# Side-chain preferences of a nanobody against an Hsp20/alpha crystallin family protein

The target was an Hsp20/alpha crystallin family protein with the sequence: MSEMANVEDKEEIKEIEEKSVKRVLIPEICMYDNKESTGYIMEVILPGVEKEDVKVKMNKDNLVIYGESDNIKYGGVFQLCCPVDHENAKSTYNNGLLKIEVPYIDELKDIIEVKIE

The starting nanobody, numbered sequentially along its chain, was: EVQVVESGGGLVQPGGSLRLSCAASGFSESFSSYHVGWYRQAPGNQHERVAIISRGGRTYYPDSVKGRFTISRDNAKNTGYLQMNSLKSEDTAVYYCAATLLGHRQRWYWGQGTQVTVSS

Structure prediction before any mutation:
């Protein structure tokens, strides 16, 4: 069961619920580390939602999902325990399955050895 | 059920150091499968993440503590640690440990908190 812990995105979820007479559901989500343990792989289930009606928003700490079909709205805010490099997130959507890959922030990226002369 | 218990809080002067411990137990998965984080909350504020160490060993710190705080873990002892150096009055807060398991939704296991007070 998804838990809504990010206060900053709470207003967006309330707006969705207040504007809709449709059922509002929190989508099913699975999260894993990638093979190298350098990022998330996330899979979000949005049955009946067309690609054009899916919105995915991220910052370093949160994933926000919105999807809408004729009968159902999906909305969820998912707090990420490990901060992510959200500008390098990649996603695909196929037949109700949203897949997201995003690296964790790497603070040692671009570190180089300094020569001692 | 997974439980985490913090210890090591107390009163310290500005510029001083403390080491917090996060003892974990009750696993259905090995402790090495969890991400471990430290969060703090001062009165009237929301939780701030001050350190995270992933199961893979990557660490992250916000600018407010970077260079002063160090997170580590000892998977053999099922324990996470937060070394806090060069403490400032603005570091005064209740500090919480969280263990997080990925899978079908993220599962969060929080400790009760330990008070850190930085005061002359």
């Amino acid at each position: 069961m998804s838990e809504m812990a990010n206060v900053e995105d709470k207003e967006e979820i309330k707006e969705i619920e207040e504007k809709s007479v449709k059922r509002v559901l929190i989508p099913e989500i699975c999260m894993y580390d990638n093979k190298e343990s350098t990022g998330y792989i996330m899979e979000v289930i949005l049955p009946g939602v067309e690609k054009e009606d899916v919105k995915v928003k991220m910052n370093k700490d949160n994933l926000v999902i919105y999807g809408e079909s004729d009968n159902i709205k999906y909305g969820g805010v998912f707090q990420l325990c490990c901060p992510v490099d959200h500008e390098n997130a990649k996603s695909t959507y196929n037949n109700g399955l949203l897949k997201i890959e995003v690296p964790y922030i790497d603070e040692l990226k671009d570190i180089i050895e300094v020569k001692i002369e | 059920e997974v439980q985490v218990v913090e210890s090591g809080g107390g009163l310290v002067q500005p510029g001083g150091s403390l080491r917090l411990s996060c003892a974990a137990s009750g696993f259905s998965e090995s402790f090495s499968s969890y991400h471990v984080g430290w969060y703090r909350q001062a009165p009237g504020n929301q939780h701030e993440r001050v350190a995270i160490i992933s199961r893979g060993g990557r660490t992250y710190y916000p600018d407010s503590v970077k260079g002063r705080f160090t997170i580590s873990r000892d998977n053999a002892k099922n324990t996470g640690y937060l070394q806090m150096n060069s403490l400032k009055s603005e570091d005064t807060a209740v500090y919480y440990c969280a263990a997080t398991l990925l899978g079908h939704r993220q599962r969060w296991y929080w400790g009760q908190g330990t008070q850190v007070t930085v005061s002359s």

All structures and outcomes described here were computed from models of the interface rather than measured.

## CDR3 and the target's strands

The first candidate combined His35Tyr, Ser54Leu, Gln106Phe and Trp108Pro in the binder. His35 had rested against target Cys81 and Cys82, Ser54 had grazed Cys82, and Trp108 had covered target Gln79 to Cys81. Gln106 had hydrogen-bonded to target Tyr40 and the backbone of Gln79 and Cys81. When these mutations were made, predicted binding fell sharply. No reliable pose emerged, and the loss could not be assigned to any one change.

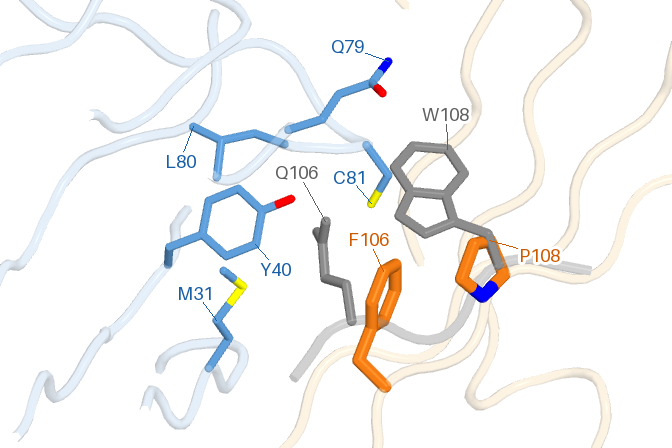
Gln106Phe and Trp108Pro, laid onto the earlier design's pose near target Met31, Tyr40 and Gln79 to Cys81, with old side chains gray, new ones orange and target residues blue. Each close-up shows one of several predicted models, with close polar atoms joined by dashes; a bond that most other predictions lack is treated as absent in the text.

Leu102Tyr replaced a CDR3 leucine that lay against target Met31, Tyr32, Asp33 and Tyr40. This binder was predicted to be far looser than the running best, still the starting design. It could not be placed with confidence, perhaps because a long, hydroxyl-tipped ring fitted poorly where a compact aliphatic group had been.

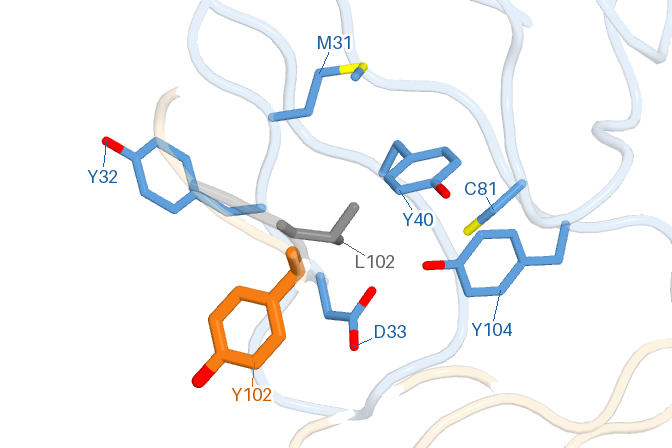
Leu102Tyr beside target Met31, Tyr32, Asp33 and Tyr40.

Trp108Tyr altered the CDR3 residue covering target Gln79, Leu80 and Cys81. The variant's predicted affinity increased, and it became the running best. Tyrosine kept only the Cys81 contact, while target Tyr104 gained a hydrogen bond from binder His35 and lost its packing with binder Arg58. The smaller ring may have let the nanobody settle more favorably.

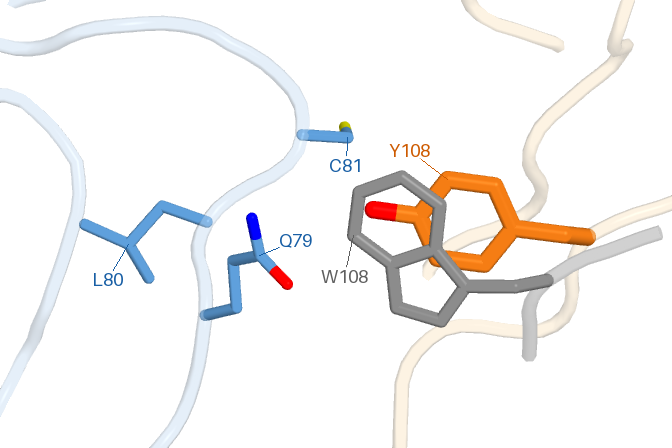
Trp108Tyr with target Gln79, Leu80 and Cys81.

Arg105Gly removed a CDR3 side chain that only brushed target Ile26, Pro27, Ile29 and Phe78. With this mutation, the modelled complex seemed more tightly bound, and the glycine was carried forward alongside Tyr108. Gly105 formed a main-chain hydrogen bond with target Ile29, although binder His104 lost its bond to target Glu28. Glycine's conformational freedom probably helped the loop pair with the target strand.

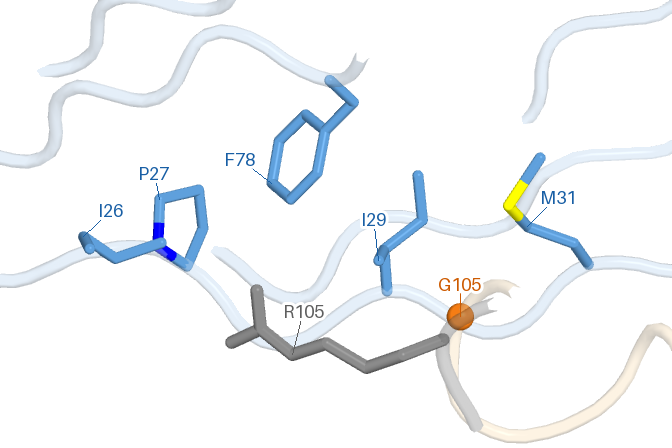
Arg105Gly near target Ile26, Pro27, Ile29 and Phe78.

## CDR2 and CDR3 around target Met31, Cys81 and Pro83

Tyr60Met changed a CDR2 residue whose ring leaned on target Pro83 and Ile105. When it was introduced, computed binding went down. Methionine reached only Pro83, and binder His35 no longer rested against target Tyr104. A flexible chain was apparently a poor substitute for a flat ring, which offers proline a broad, rigid surface.

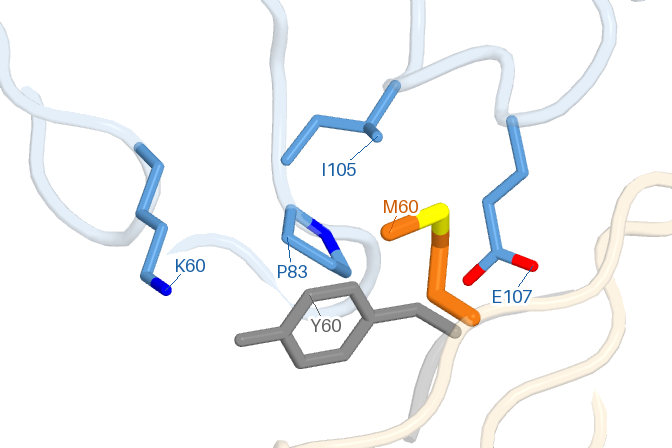
Tyr60Met among target Lys60, Pro83, Ile105 and Glu107.

Gly105Asp put an acidic side chain where the binder's backbone paired with target Ile29. The prediction was of a looser binder than the running best. Aspartate lost the hydrogen bond and made only glancing contact with Ile29, which supported the idea that this position contributed mainly through its backbone.

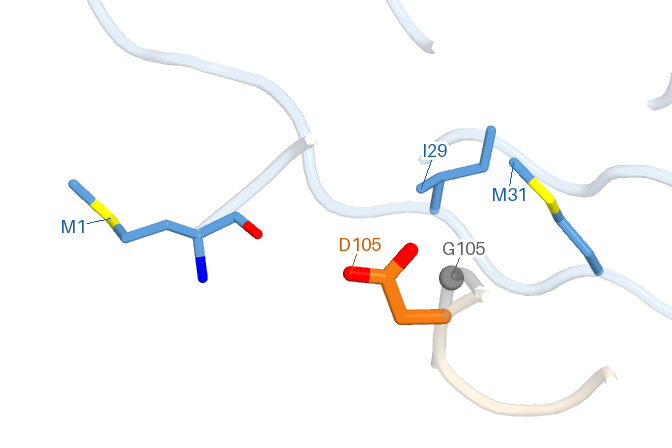
Gly105Asp with target Met1, Ile29 and Met31.

Thr100Leu enlarged a CDR3 residue in contact with target Cys81. The variant's computed affinity decreased. Leucine touched the same cysteine, so the contacts did not explain the result, though losing threonine's branch at the beta carbon may have changed the local backbone preference.

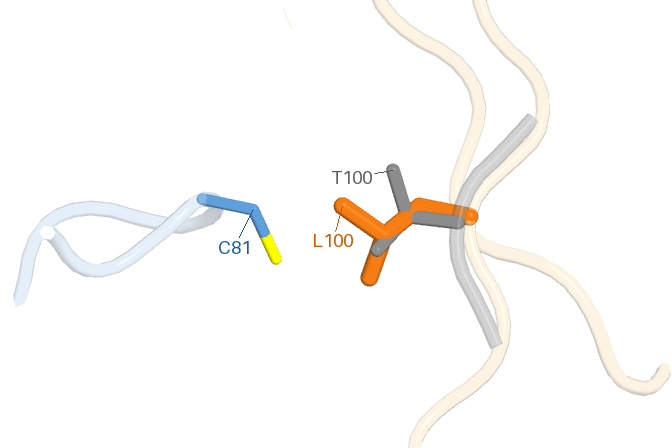
Thr100Leu beside target Cys81.

The next candidate carried Ser54Gly, Arg58His, Leu102Asp and Gly105Leu. In the running best, Ser54 touched target Tyr104, while Arg58 bonded to that residue's backbone, lay against target Thr38 and formed a salt bridge with target Asp106. Leu102 and Gly105 held their places at target Met31 and Ile29. With all four mutations, the modelled complex seemed much more loosely bound and had no dependable geometry. Placing a charge in leucine's largely nonpolar site was one plausible cause among several.

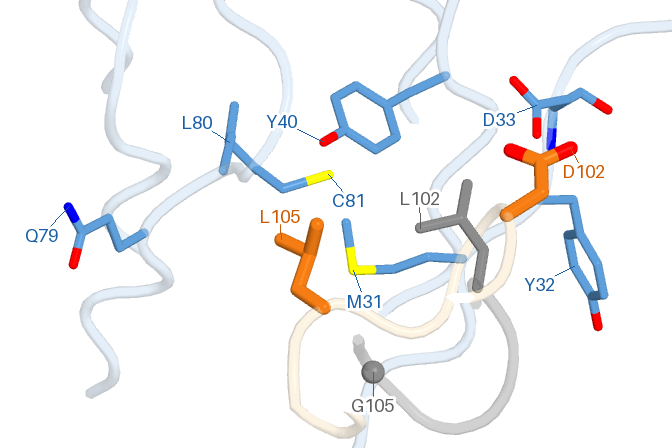
Leu102Asp and Gly105Leu, laid onto the earlier design's pose near target Met31 to Asp33, Tyr40 and Gln79 to Cys81.

Gln106Phe was then tested alone. The binder's glutamine had nestled against target Met31, Leu80 and Cys81, hydrogen-bonding to Tyr40 and the backbone of Gln79 and Cys81. When phenylalanine took its place, predicted binding dropped steeply, and no convincing pose remained. A bulky ring with no polar groups presumably could not sustain that network.

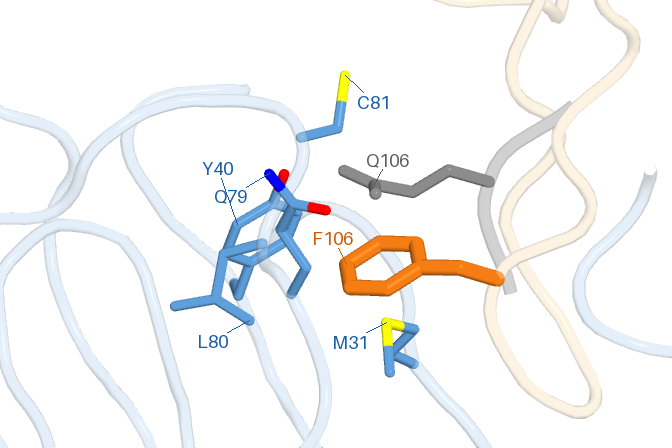
Gln106Phe among target Met31, Tyr40, Gln79, Leu80 and Cys81.

Leu102Trp returned to the binder leucine seated on target Met31 to Asp33 and Tyr40. This candidate was expected to bind far more loosely than the running best. As with tyrosine, its position on the target was uncertain, suggesting that the site had little room for a large ring.

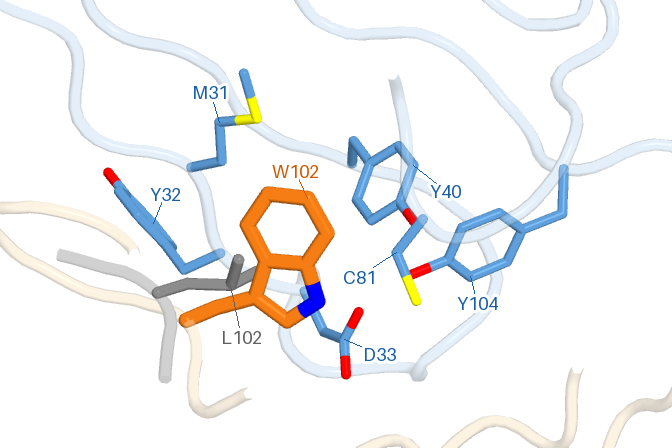
Leu102Trp beside target Met31, Tyr32, Asp33 and Tyr40.

Ile52Pro, Ser54Gly, Gly103Leu and Gln106Arg came together. In CDR2, Ile52 had touched target Cys81 to Pro83, and Ser54 target Tyr104. In CDR3, Gly103 had paired with the backbone of target Met31, and Gln106 had made its hydrogen bonds around target Tyr40 and Cys81. The variant's predicted affinity decreased greatly, and no trustworthy complex was obtained. Proline may have distorted CDR2, or the larger CDR3 residues may have crowded the target, but these effects could not be separated.

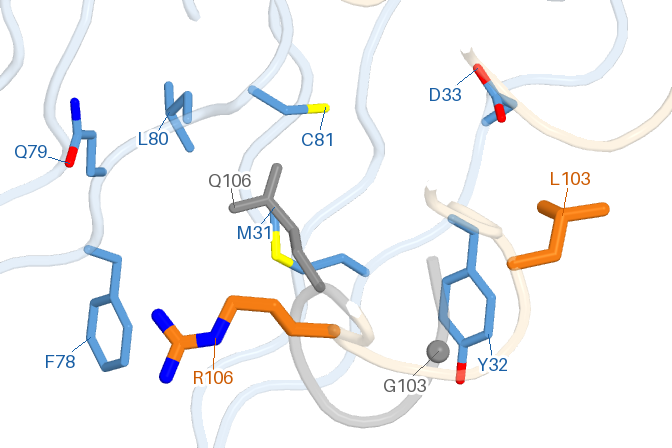
Gln106Arg and Gly103Leu, laid onto the earlier design's pose near target Met31 to Asp33 and Phe78 to Cys81.

Another candidate joined Ser54Thr, Tyr60Asp, Leu102Phe and Gly105Lys. On the target, the serine had met Tyr104, the tyrosine Pro83 and Ile105, the leucine the patch around Met31 and Tyr40, and the glycine the backbone of Ile29. With these mutations, the computed complex seemed far more loosely bound. Its arrangement was unresolved. Exchanging the ring at binder position 60 for a small charged group probably contributed, although any of the other changes might have too.

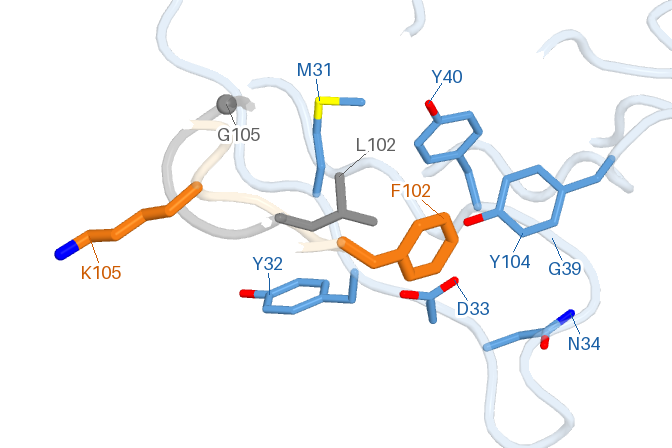
Leu102Phe and Gly105Lys, laid onto the earlier design's pose near target Met31 to Asn34, Tyr40 and Tyr104.

## The target's Tyr104 loop and the neighboring strands

Thr59Val altered a CDR2 residue that skimmed target Ile105 and Glu107. When it was made, predicted binding stayed about level, and the running best kept its threonine. Valine rested against target Glu107 and Leu108 and formed a main-chain hydrogen bond with Glu107, while binder Arg58 regained packing with target Tyr104. Why these added contacts brought no benefit was unclear.

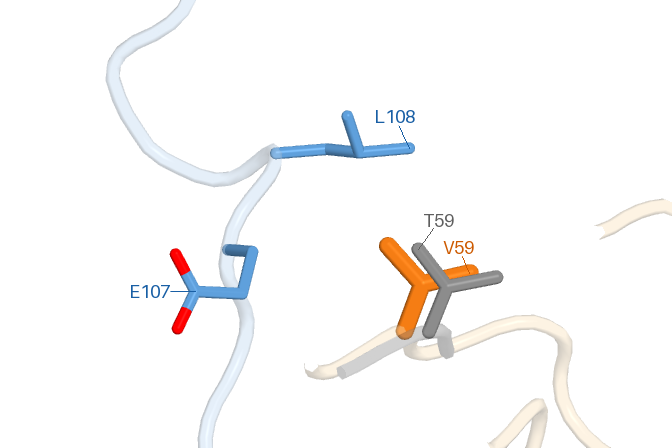
Thr59Val with target Glu107 and Leu108.

Arg55Ser, Arg58His, Gly105Arg and Gln106Pro spanned CDR2 and CDR3. Arg55 had touched target Asp33 and Ser37, and Arg58 had paired with target Asp106. Gly105 had bonded to target Ile29, and Gln106 to target Tyr40, Gln79 and Cys81. The binder was predicted to be much looser than the running best. Ser55 hydrogen-bonded to Asp33, and His58 met target Tyr104 and Ile105 but lacked the salt bridge. Arg105 kept the Ile29 bond, which therefore did not strictly require glycine, and added a salt bridge to target Glu28. Pro106 touched only target Met31. The losses at binder positions 58 and 106 may have outweighed the gains.

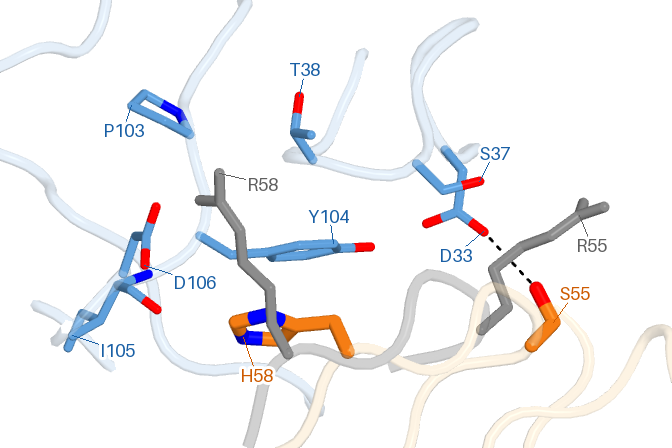
Arg58His and Arg55Ser near target Asp33, Ser37, Thr38 and Tyr104 to Asp106.

Leu102His brought a small polar ring to the binder position facing target Met31 to Asp33 and Tyr40. The variant's modelled affinity decreased sharply. Histidine traded the Asp33 contact for one with target Cys81. Binder Arg55 gained a salt bridge to Asp33, but binder His35 lost its hold on target Tyr104. Since histidine is not much larger than leucine, polarity or shape seemed to matter here as well as size.

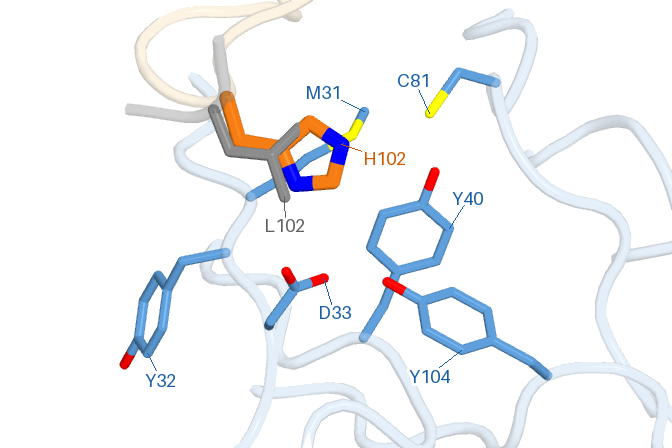
Leu102His, with the old binder laid onto the new pose, near target Met31 to Asp33, Tyr40, Cys81 and Tyr104.

Tyr60Leu again replaced the binder ring lying on target Pro83 and Ile105. With leucine, the predicted complex seemed much more loosely bound. Both contacts survived and another formed with target Glu107, so lost partners did not account for the decline. Together with the methionine result, this suggested that hydrophobicity alone could not stand in for tyrosine.

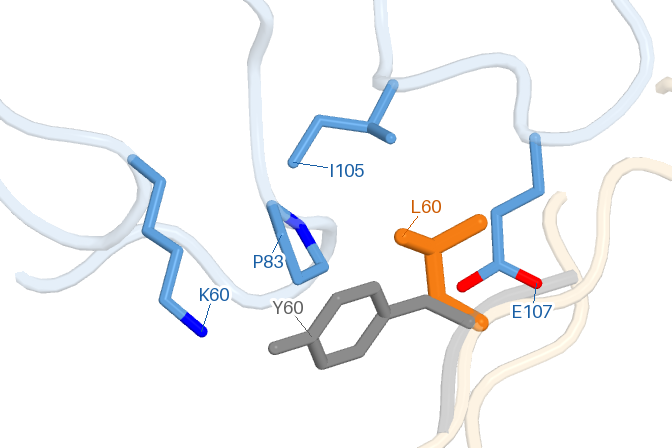
Tyr60Leu among target Lys60, Pro83, Ile105 and Glu107.

## The surface around target Tyr40, Cys81 and Cys82

Ser54Thr, Arg55Lys, Thr100Ile and Gln106Glu formed the next candidate. On the target, the serine had touched Tyr104, the arginine Asp33 and Ser37, and the threonine Cys81, while the glutamine had bonded to Tyr40, Gln79 and Cys81. When these mutations were made, predicted binding went up, and all four entered the running best.

Thr54 added a contact with target Cys82, Lys55 kept only Asp33, and Ile100 stayed on Cys81. Glu106, nearly identical to glutamine in shape, retained the packing and the bonds to Tyr40 and Cys81 but lost the one to Gln79. Packing also lapsed between binder His35 and target Tyr104, and between binder Tyr108 and target Cys81. Extra nonpolar surface near the cysteines may have helped, with isoleucine preserving the beta branch that leucine lacked, but no single mutation could be credited.

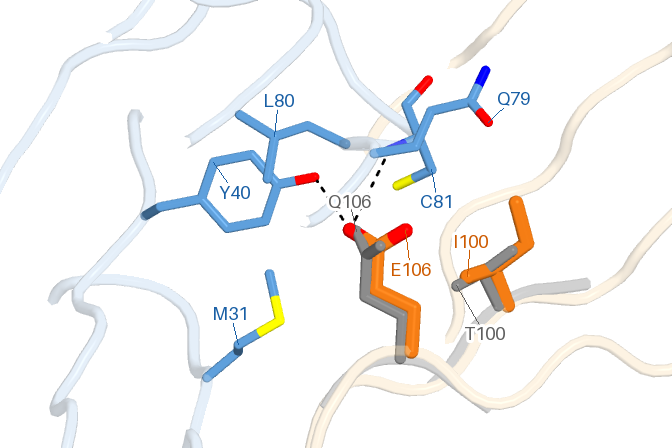
Gln106Glu and Thr100Ile with target Met31, Tyr40 and Gln79 to Cys81.

Glu106Val replaced the binder's new glutamate, which touched target Met31, Leu80 and Cys81 and bonded to Tyr40 and the Cys81 backbone. The computed outcome was a far looser binder than the running best. Valine still met Met31 and Cys81 but made neither hydrogen bond. Binder Tyr108 regained contact with Cys81 as His35 lost it, and framework Arg49 lost its bond to the Leu80 backbone. The position appeared to need both reach and a polar tip.

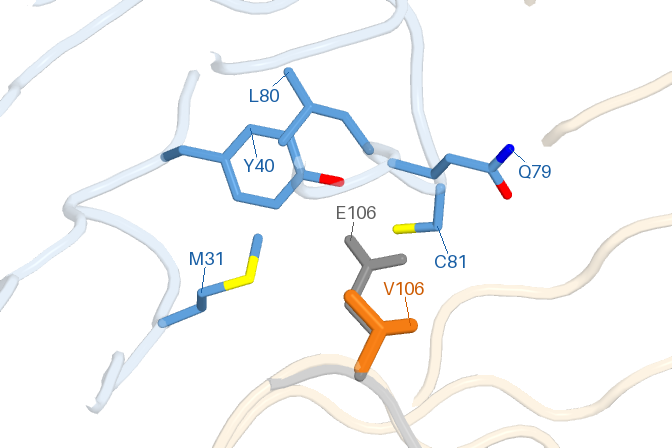
Glu106Val among target Met31, Tyr40, Gln79, Leu80 and Cys81.

Ile52Leu, Thr54Tyr, Arg58Gly and Leu102Phe were introduced together. Ile52 had covered target Cys81 and Cys82, and Thr54 had touched target Cys82 and Tyr104. Arg58 had engaged target Thr38, Tyr104 and Asp106, and Leu102 target Met31, Tyr32 and Tyr40. The variant's predicted affinity decreased, and it was not retained. Tyr54 gained packing and a backbone hydrogen bond at target Ile105, and Phe102 extended to target Asp33 and both cysteines, so this ring could be accommodated in some settings. However, Leu52 lost Cys81, Gly58 gave up the salt bridge, and binder His35 and Arg49 each lost a hydrogen bond. These losses plausibly exceeded what the added rings supplied.

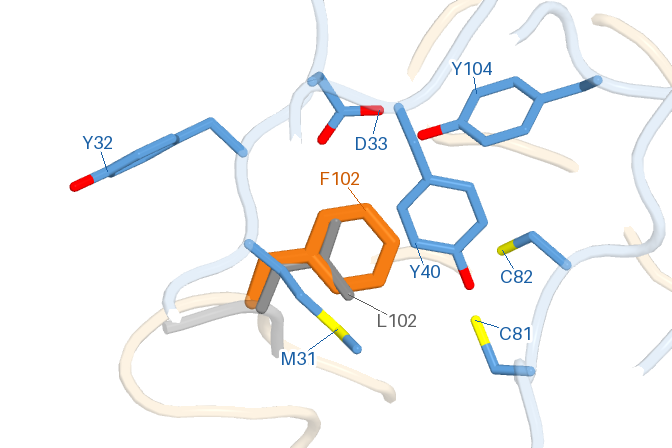
Leu102Phe beside target Met31 to Asp33, Tyr40, Cys81, Cys82 and Tyr104.

## The interface as a whole

The best design carried Ser54Thr, Arg55Lys, Thr100Ile, Arg105Gly, Gln106Glu and Trp108Tyr. Its interface was modelled with confidence, and its predicted binding was far stronger than that of the starting nanobody.

Its sequence was: EVQVVESGGGLVQPGGSLRLSCAASGFSESFSSYHVGWYRQAPGNQHERVAIITKGGRTYYPDSVKGRFTISRDNAKNTGYLQMNSLKSEDTAVYYCAAILLGHGERYYWGQGTQVTVSS

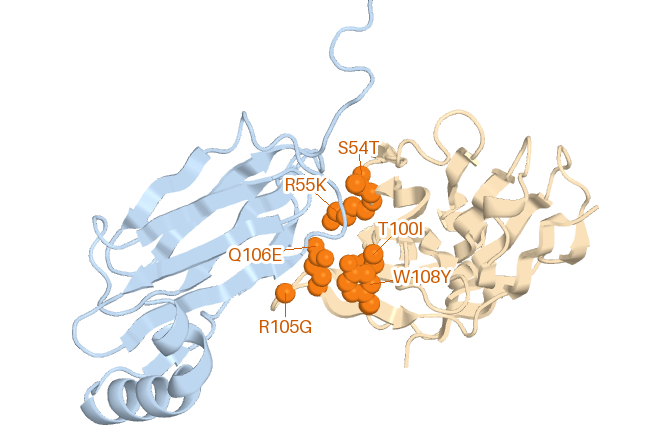
The whole final complex, with the target pale blue, the binder pale orange and side chains that differ from the start as orange spheres.

The predictions favored a CDR3 that paired with the target's backbone at Met31 and Ile29, through glycines at binder positions 103 and 105. Position 102 was best served by a compact, nonpolar leucine against target Met31, Tyr32 and Tyr40. Position 106 called for glutamine or glutamate, able to hydrogen-bond to both target Tyr40 and the Cys81 backbone. Tyrosine was preferred to tryptophan at binder position 108, and beta-branched residues appeared to suit position 100.

Outside CDR3, the predictions favored keeping binder Tyr60 against target Pro83 and Ile105. The best model also gathered binder His35, Ile52 and Thr54 around the target's Cys81 and Cys82. It retained salt bridges from binder Arg49, Arg58 and Lys66 to target Asp61, Asp106 and Glu107, respectively, though none of these was tested alone.

The binder substitutions most clearly disfavored were tyrosine, tryptophan or histidine at 102, phenylalanine or valine at 106, methionine or leucine at 60, leucine at 100 and aspartate at 105. Added contacts did not reliably improve predicted binding, and the models generally favored smaller or similarly shaped side chains that left the central hydrogen bonds in place.